The site on this target, a recombinase family protein from Staphylococcus, posed a mixed chemical problem. Leucine and valine side chains lay among aspartates, a lysine and a loop bearing hydroxyls and backbone polar groups, so a binder had to cover greasy surface without stranding polar atoms. All structures and outcomes here came from a prediction model, and none was measured in an experiment.

Target sequence: MKYGYIRPVTINDDLNEQKKKIETHTNEIVEEIHANNKKRNILDVLLNEKLVPGDMLYVTDLCILADSTKHLVDILDYLSQEDISCLL

Starting binder, 91 residues: SLEEEAEADEYEALIMAETDPGDFVALAGRALNRLYEIVRGTELEEAFAKVKAILMDYARASPAYIPMVKRNIRMMVRDLRENLREQRANQ

Predicted starting complex, target first:
Amino acid sequence: MKYGYIRPVTINDDLNEQKKKIETHTNEIVEEIHANNKKRNILDVLLNEKLVPGDMLYVTDLCILADSTKHLVDILDYLSQEDISCLL
Amino acid sequence: SLEEEAEADEYEALIMAETDPGDFVALAGRALNRLYEIVRGTELEEAFAKVKAILMDYARASPAYIPMVKRNIRMMVRDLRENLREQRANQ
């Protein structure tokens, strides 16, 4: 299946622009509610409970997934280990 | 060192200011290589090597990815500054 993940990086981010780009690939879009509150509660549910091998995860920017370079690599390594494609 | 932080800050400024897609790929390559060299031997080495390769692949693929590459380089510079500050605090 194809999933989209959108997250405000700053309080003023326009999530409609993220959604519009991702909607060309899928309508299954999950949204993180707060830029800094629990950072990735919705992403954690997506990674641990919804995504299965062969699924695709769309984001508009890699920094949507993570707050640091090491964190980004951990997420990308996890997706690779679980056979999930991360696409922009 | 403080000199390495200043160098990383300068590359961030150059990257954020670059508007020519034709010049951006070469600038991104120089910036990412230097950021990696600065963090080599630290706990950031492997992460920077991996993200550098990923960002260069995107930068070469299309000008459409330039804003994303810029934002991720900014994140890398922030992490580099924090790492270098921690090293100085431990000496």

The binder met the target mainly through its third and fourth helices. Helix 3 lay against target Thr69, Lys70 and Val73, while helix 4 ran past target Asp61 and the loop from Asp67 to Thr69. Each candidate was built on, and compared with, the working design, the best so far.

The first candidate had histidine in place of binder Arg71, which formed a salt bridge with target Asp61 from helix 4. It ranked better and became the working design. Histidine hydrogen-bonded to Asp61, while binder Asn72 gained a bond to the backbone of target Cys63 and binder Met75 reached target Leu72. The shorter side chain may have let the helix settle closer.

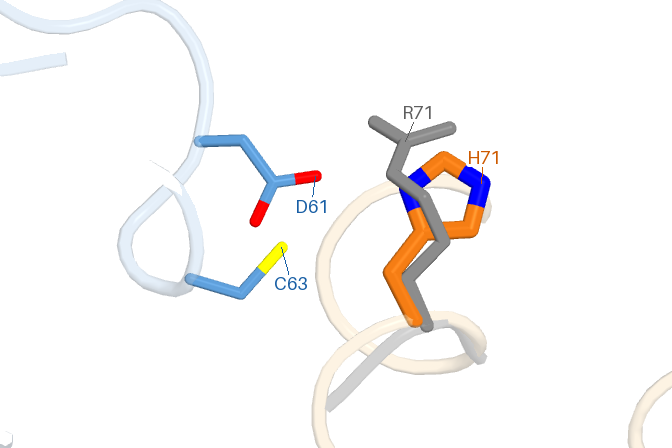
Histidine in place of binder Arg71 near target Asp61 and Cys63, with the old side chain gray, the new one orange and target residues blue. Dashes in these pictures mark polar contacts in a single prediction; the text follows the consensus of the predictions, so the two can differ.

Next came asparagine in place of binder Val51, leucine in place of Asn72 and histidine in place of Met75. The old residues touched target Thr69, Asp61 and Cys63, and Asp67, Ser68 and Leu72, respectively. The predicted effect was strongly negative, with no reliable placement of the binder. Making two nonpolar contacts polar may have contributed, but the edits could not be separated.

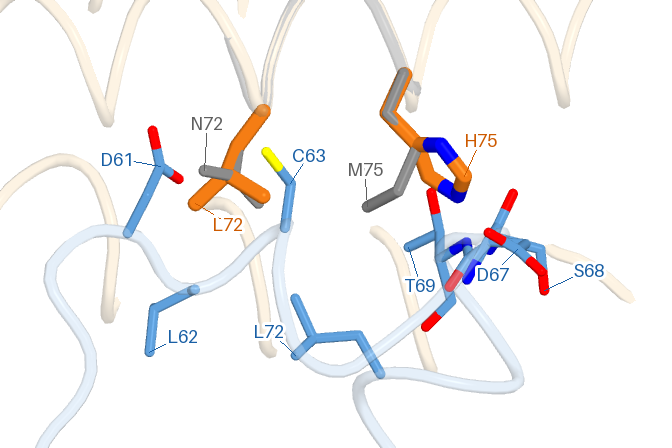
Binder His75 and Leu72, overlaid on the earlier pose, near target Asp61, Cys63, Ser68 and Leu72.

Proline in place of binder Asn72 removed a side chain hydrogen-bonded to target Asp61 and the Cys63 backbone. This candidate ranked far worse. Proline touched target Leu62 and Cys63, and contacts shifted along both helices. Lacking a backbone NH, it probably distorted helix 4.

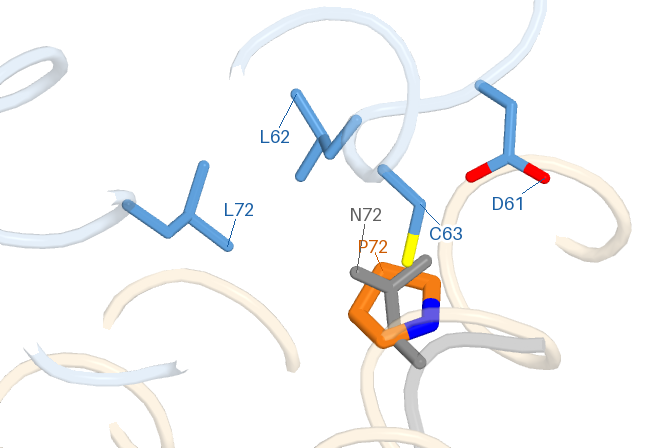
Proline in place of binder Asn72, near target Asp61, Leu62 and Cys63.

Binder Asp79, on helix 4, rested against target Ser68 and hydrogen-bonded to both the backbone and side chain of Thr69. Glutamate in its place was predicted to impair binding severely. Those bonds survived, but the binder lost contacts with target Lys70, Cys63 and Leu72. The extra methylene seemingly kept the local bonds at the cost of displacing the binder.

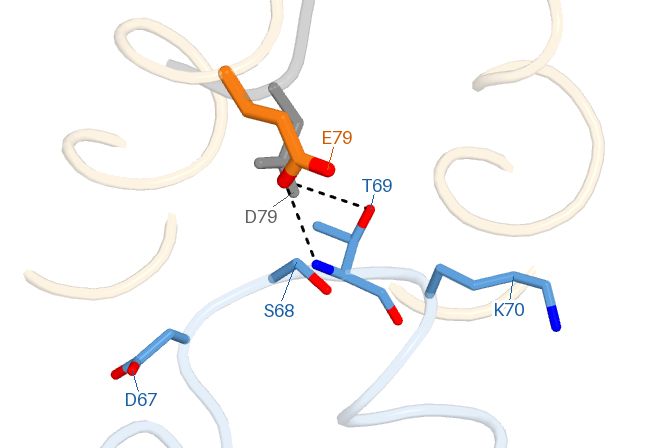
Glutamate in place of binder Asp79, beside target Ser68 and Thr69.

Histidine in place of Asp79 offered target Ser68 and Thr69 a ring instead of a carboxylate. The candidate was far inferior by the score and had no dependable pose. The loop's hydrogen-bond donors apparently favored a short, charged acceptor.

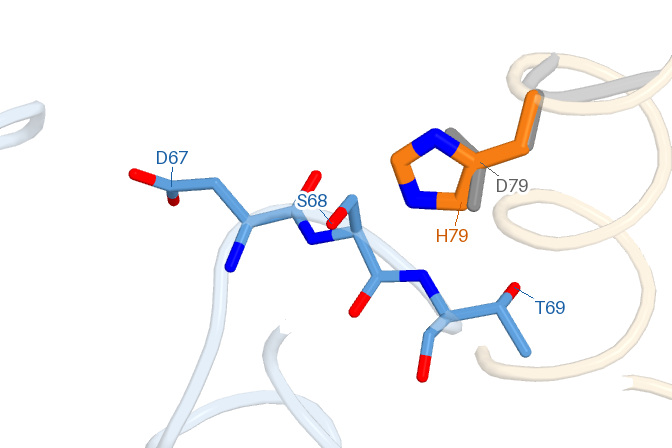
Binder His79, overlaid on the earlier pose, beside target Ser68 and Thr69.

Another candidate combined serine in place of binder Glu43, threonine in place of Arg78 and phenylalanine in place of Asp79. Glu43 grazed target Lys70, Arg78 bonded to the Asp67 backbone, and Asp79 held Thr69. The combination was predicted to be highly deleterious, and its position was uncertain. Losing the aspartate might have sufficed, judging by the single edits there.

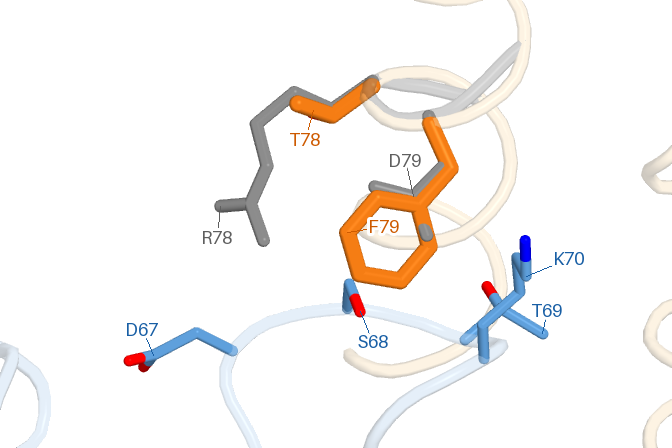
Binder Phe79 and Thr78, overlaid on the earlier pose, near target Asp67, Ser68 and Thr69.

Phenylalanine in place of binder Leu44, isoleucine in place of Met68 and histidine in place of Arg78 came together. Leu44 touched target Lys70, Met68 touched Asp61, Leu62 and Leu88, and Arg78 reached Asp67. The result ranked much worse. Phenylalanine kept its contact, but isoleucine lost Leu62 and histidine made no lasting contact, suggesting that reach mattered on helix 4.

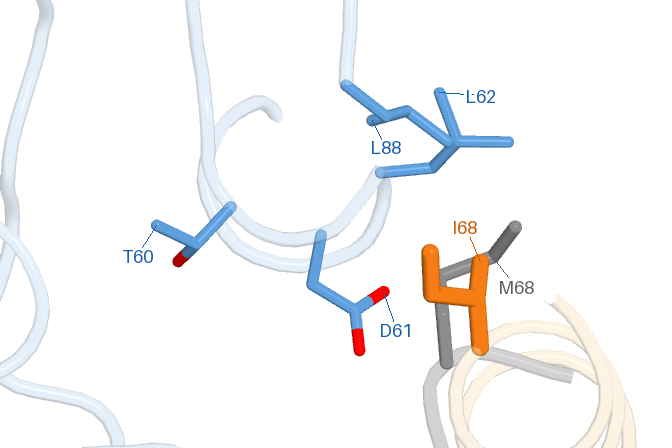
Isoleucine in place of binder Met68, near target Asp61, Leu62 and Leu88.

Phenylalanine in place of binder Leu44 was then joined by threonine in place of Val51 and arginine in place of Pro67. The originals met target Lys70, Thr69 and, faintly, Asp61. The predicted effect was sharply negative. Threonine still touched Thr69, but phenylalanine left the target and arginine lay near target Lys21, where like charges may have repelled.

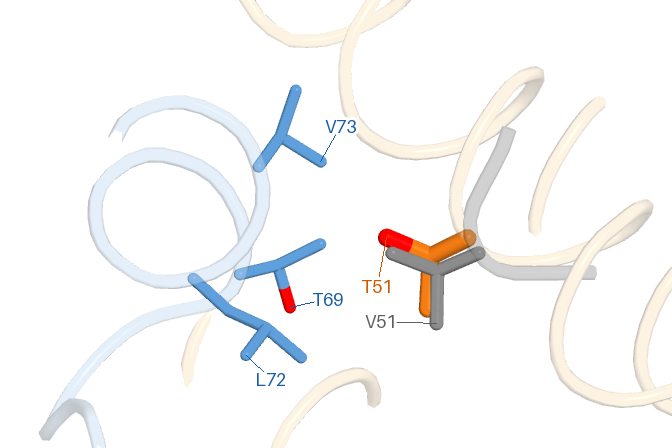
Threonine in place of binder Val51, near target Thr69, Leu72 and Val73.

Arginine in place of binder Phe48 altered a helix 3 residue lying against target Thr69. It ranked far worse, and the model could not settle on a complex. A flexible, charged chain was presumably a poor substitute for the nonpolar ring.

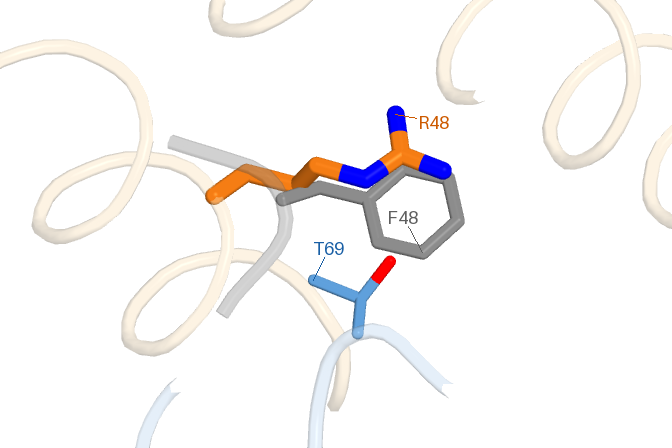
Arginine in place of binder Phe48, near target Thr69.

Lysine in place of binder Ala47 and leucine in place of Val51 enlarged two residues touching target Thr69, with Ala47 also touching Lys70. The pair was predicted to impair binding greatly and gave no trustworthy pose. Crowding at Thr69 or repulsion from Lys70 could have been responsible.

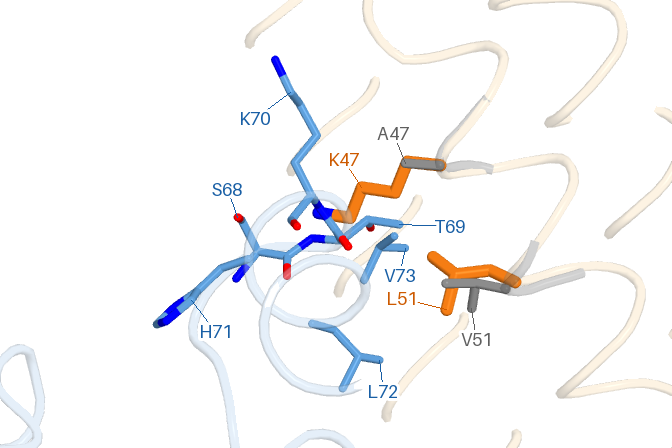
Binder Lys47 and Leu51, overlaid on the earlier pose, near target Thr69, Lys70 and Val73.

The following candidate carried valine in place of binder Asn72 and isoleucine in place of Met75. Asn72 bonded to target Asp61 and Cys63, while Met75 lay against Asp67, Ser68 and Leu72. It was superior by the score and became the working design. Valine now touched target Leu72, and isoleucine met Cys63 and Ser68. Together, the compact branched side chains apparently fitted well enough to outweigh the lost hydrogen bonds.

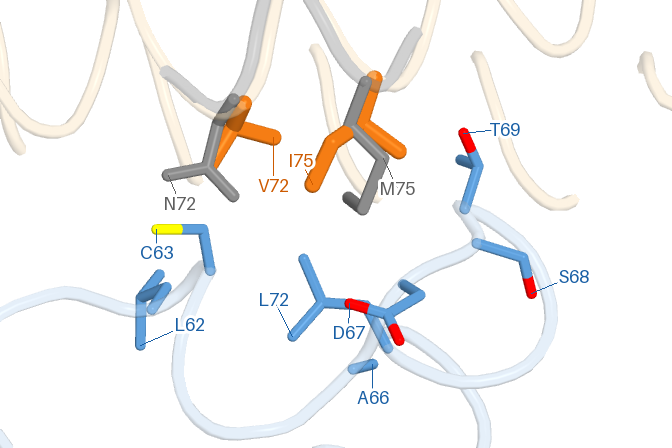
Binder Ile75 and Val72, near target Cys63, Ser68 and Leu72.

Methionine in place of binder Leu35 changed a helix 2 residue with no persistent target contact. The edit was predicted to be neutral and was not kept. Methionine also stayed clear of the target, as expected of a conservative exchange outside the interface.

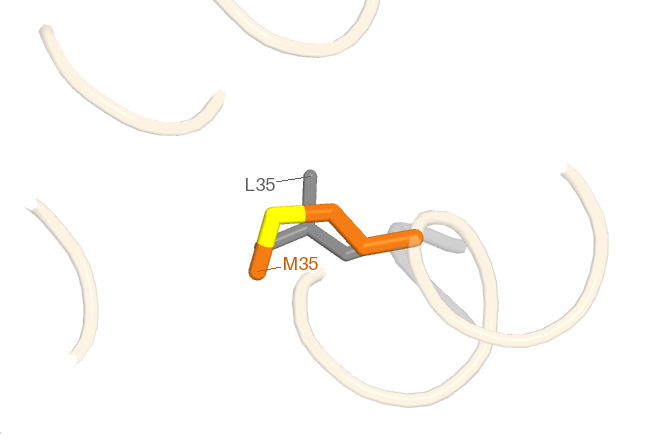
Methionine in place of binder Leu35, with no target residue near enough to draw.

Tyrosine in place of binder Val51 put an aromatic ring where valine touched target Thr69. It ranked much worse, without a credible docking position. The space there was probably too tight.

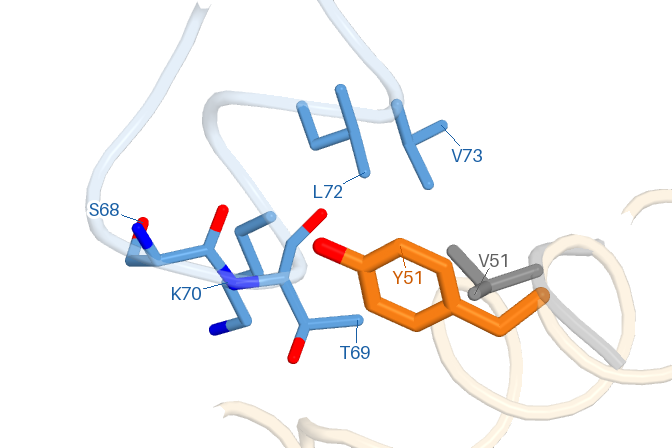
Binder Tyr51, overlaid on the earlier pose, near target Thr69, Leu72 and Val73.

Tyrosine then went in place of both binder His71, which bonded to target Asp61 and touched Cys63, and Met76, which brushed Thr69. The predicted effect was heavily negative, and the binding mode became unclear. Either bulky ring might have held helix 4 away.

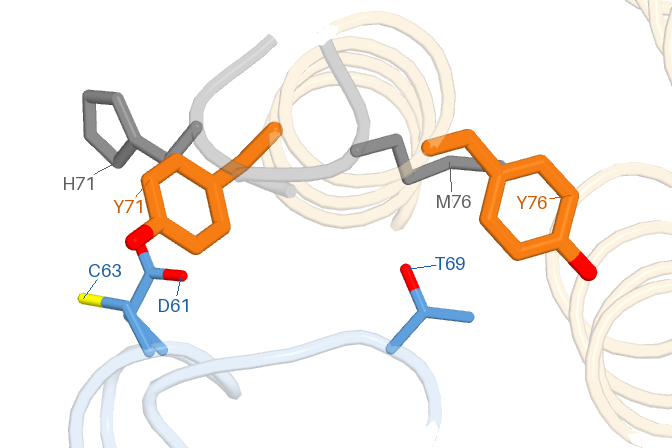
Tyrosines in place of binder His71 and Met76, near target Asp61, Cys63 and Thr69.

Leucine in place of binder Met68 accompanied lysine in place of Arg78. Methionine spanned target Asp61, Leu62 and Leu88, and arginine bonded to the Asp67 backbone. The candidate was far inferior by the score and could not be placed reliably. Both replacements kept their chemical class, so shape or reach was the likelier problem.

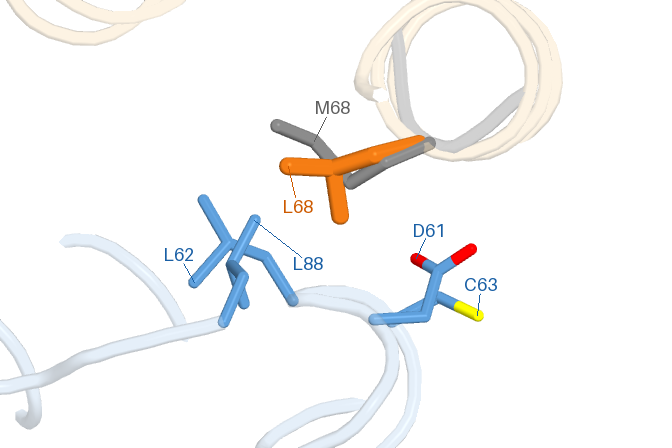
Binder Leu68, overlaid on the earlier pose, near target Asp61, Leu62 and Leu88.

Tryptophan in place of binder Phe48 came with alanine in place of Ile75 and isoleucine in place of Met76. Phe48 and, marginally, Met76 touched target Thr69, while Ile75 covered Cys63 and Ser68. The set was predicted to be strongly deleterious, leaving the pose unresolved. Tryptophan may have crowded the interface, or alanine left a gap.

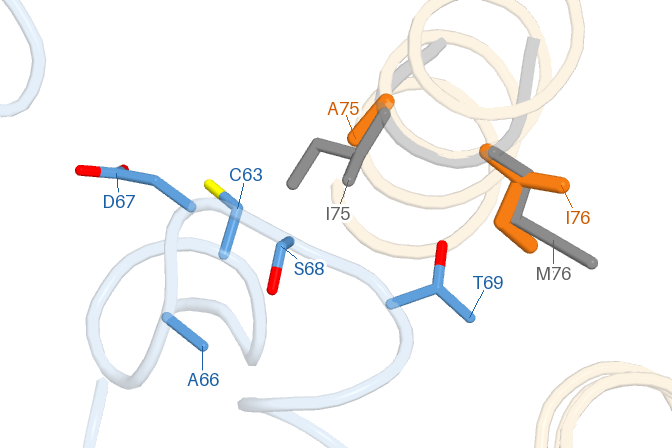
Binder Ala75 and Ile76, overlaid on the earlier pose, near target Cys63, Ser68 and Thr69.

Leucine in place of binder Glu4, glutamine in place of Leu14 and leucine in place of Asn83 changed residues on helices 1 and 4 without steady target contacts. The trio was predicted to improve binding and entered the working design. None of the new residues engaged the target, so contacts did not explain the gain.

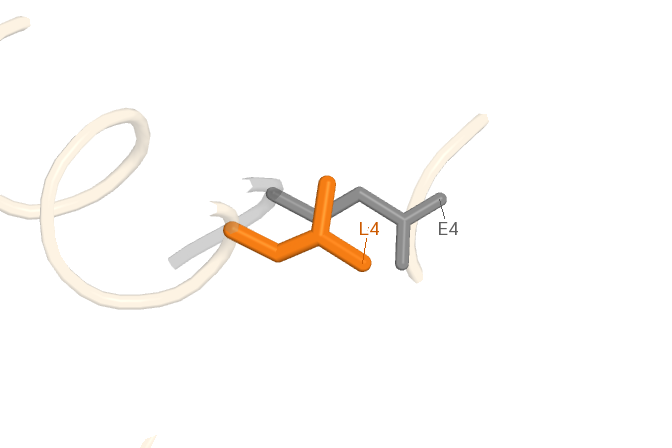
Leucine in place of binder Glu4, with no target residue near enough to draw.

Threonine in place of binder Val51, phenylalanine in place of Tyr65 and tyrosine in place of Pro67 followed. The old residues touched target Thr69, Leu88 and, lightly, Asp61. This candidate ranked far worse and lacked a convincing pose. Threonine's added polarity was one possible cause among the three edits.

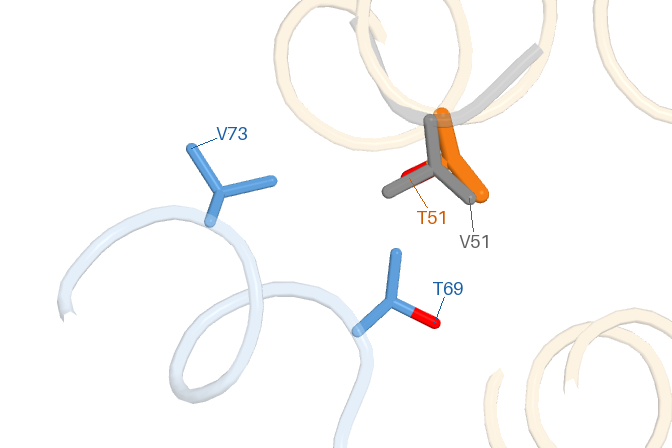
Binder Thr51, overlaid on the earlier pose, near target Thr69 and Val73.

Tyrosine in place of binder Ala47 enlarged a residue touching target Thr69 and Lys70. It ranked about the same and was not carried forward. The ring met Lys70 and Val73, but binder Glu43 and Leu44 lost hold of Lys70, so gains and losses plausibly cancelled.

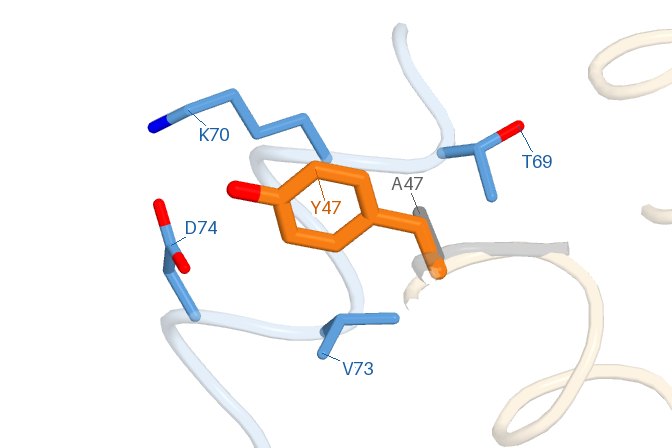
Tyrosine in place of binder Ala47, near target Thr69, Lys70 and Val73.

The best design therefore carried Leu4, Gln14, His71, Val72, Ile75 and Leu83. It ranked far better than the start, and its interface was predicted with confidence.

Final sequence: SLELEAEADEYEAQIMAETDPGDFVALAGRALNRLYEIVRGTELEEAFAKVKAILMDYARASPAYIPMVKHVIRIMVRDLRELLREQRANQ

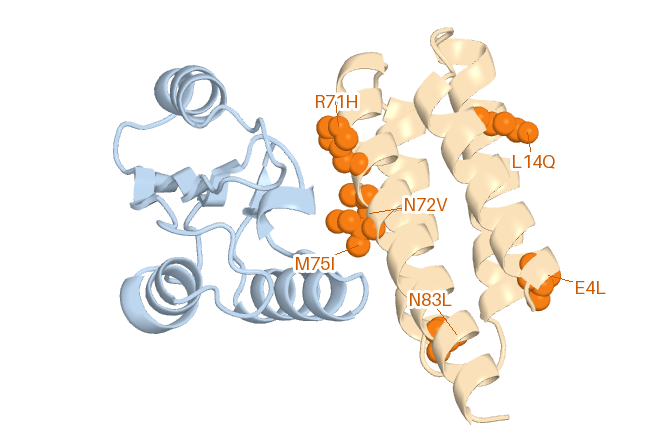
The whole final complex, with the target pale blue, the binder pale orange and side chains differing from the start as orange spheres.

On binder helix 4, the predictions favored aspartate at 79 against target Thr69, histidine at 71 beside Asp61, and branched nonpolar residues at 72 and 75 over target Cys63, Ser68 and Leu72. Keeping Met68 and Arg78 also looked prudent, although they were changed only in combinations.

On helix 3, they favored phenylalanine at 48 and a small nonpolar valine at 51 against target Thr69, while position 47 tolerated tyrosine. Binder Glu43 and Lys50 supplied salt bridges to target Lys70 and Asp77, and Tyr58 and Tyr65 covered target Leu88. The predictions argued against proline at binder position 72, positive charge at 48, bulk at 51, and anything larger than aspartate at 79.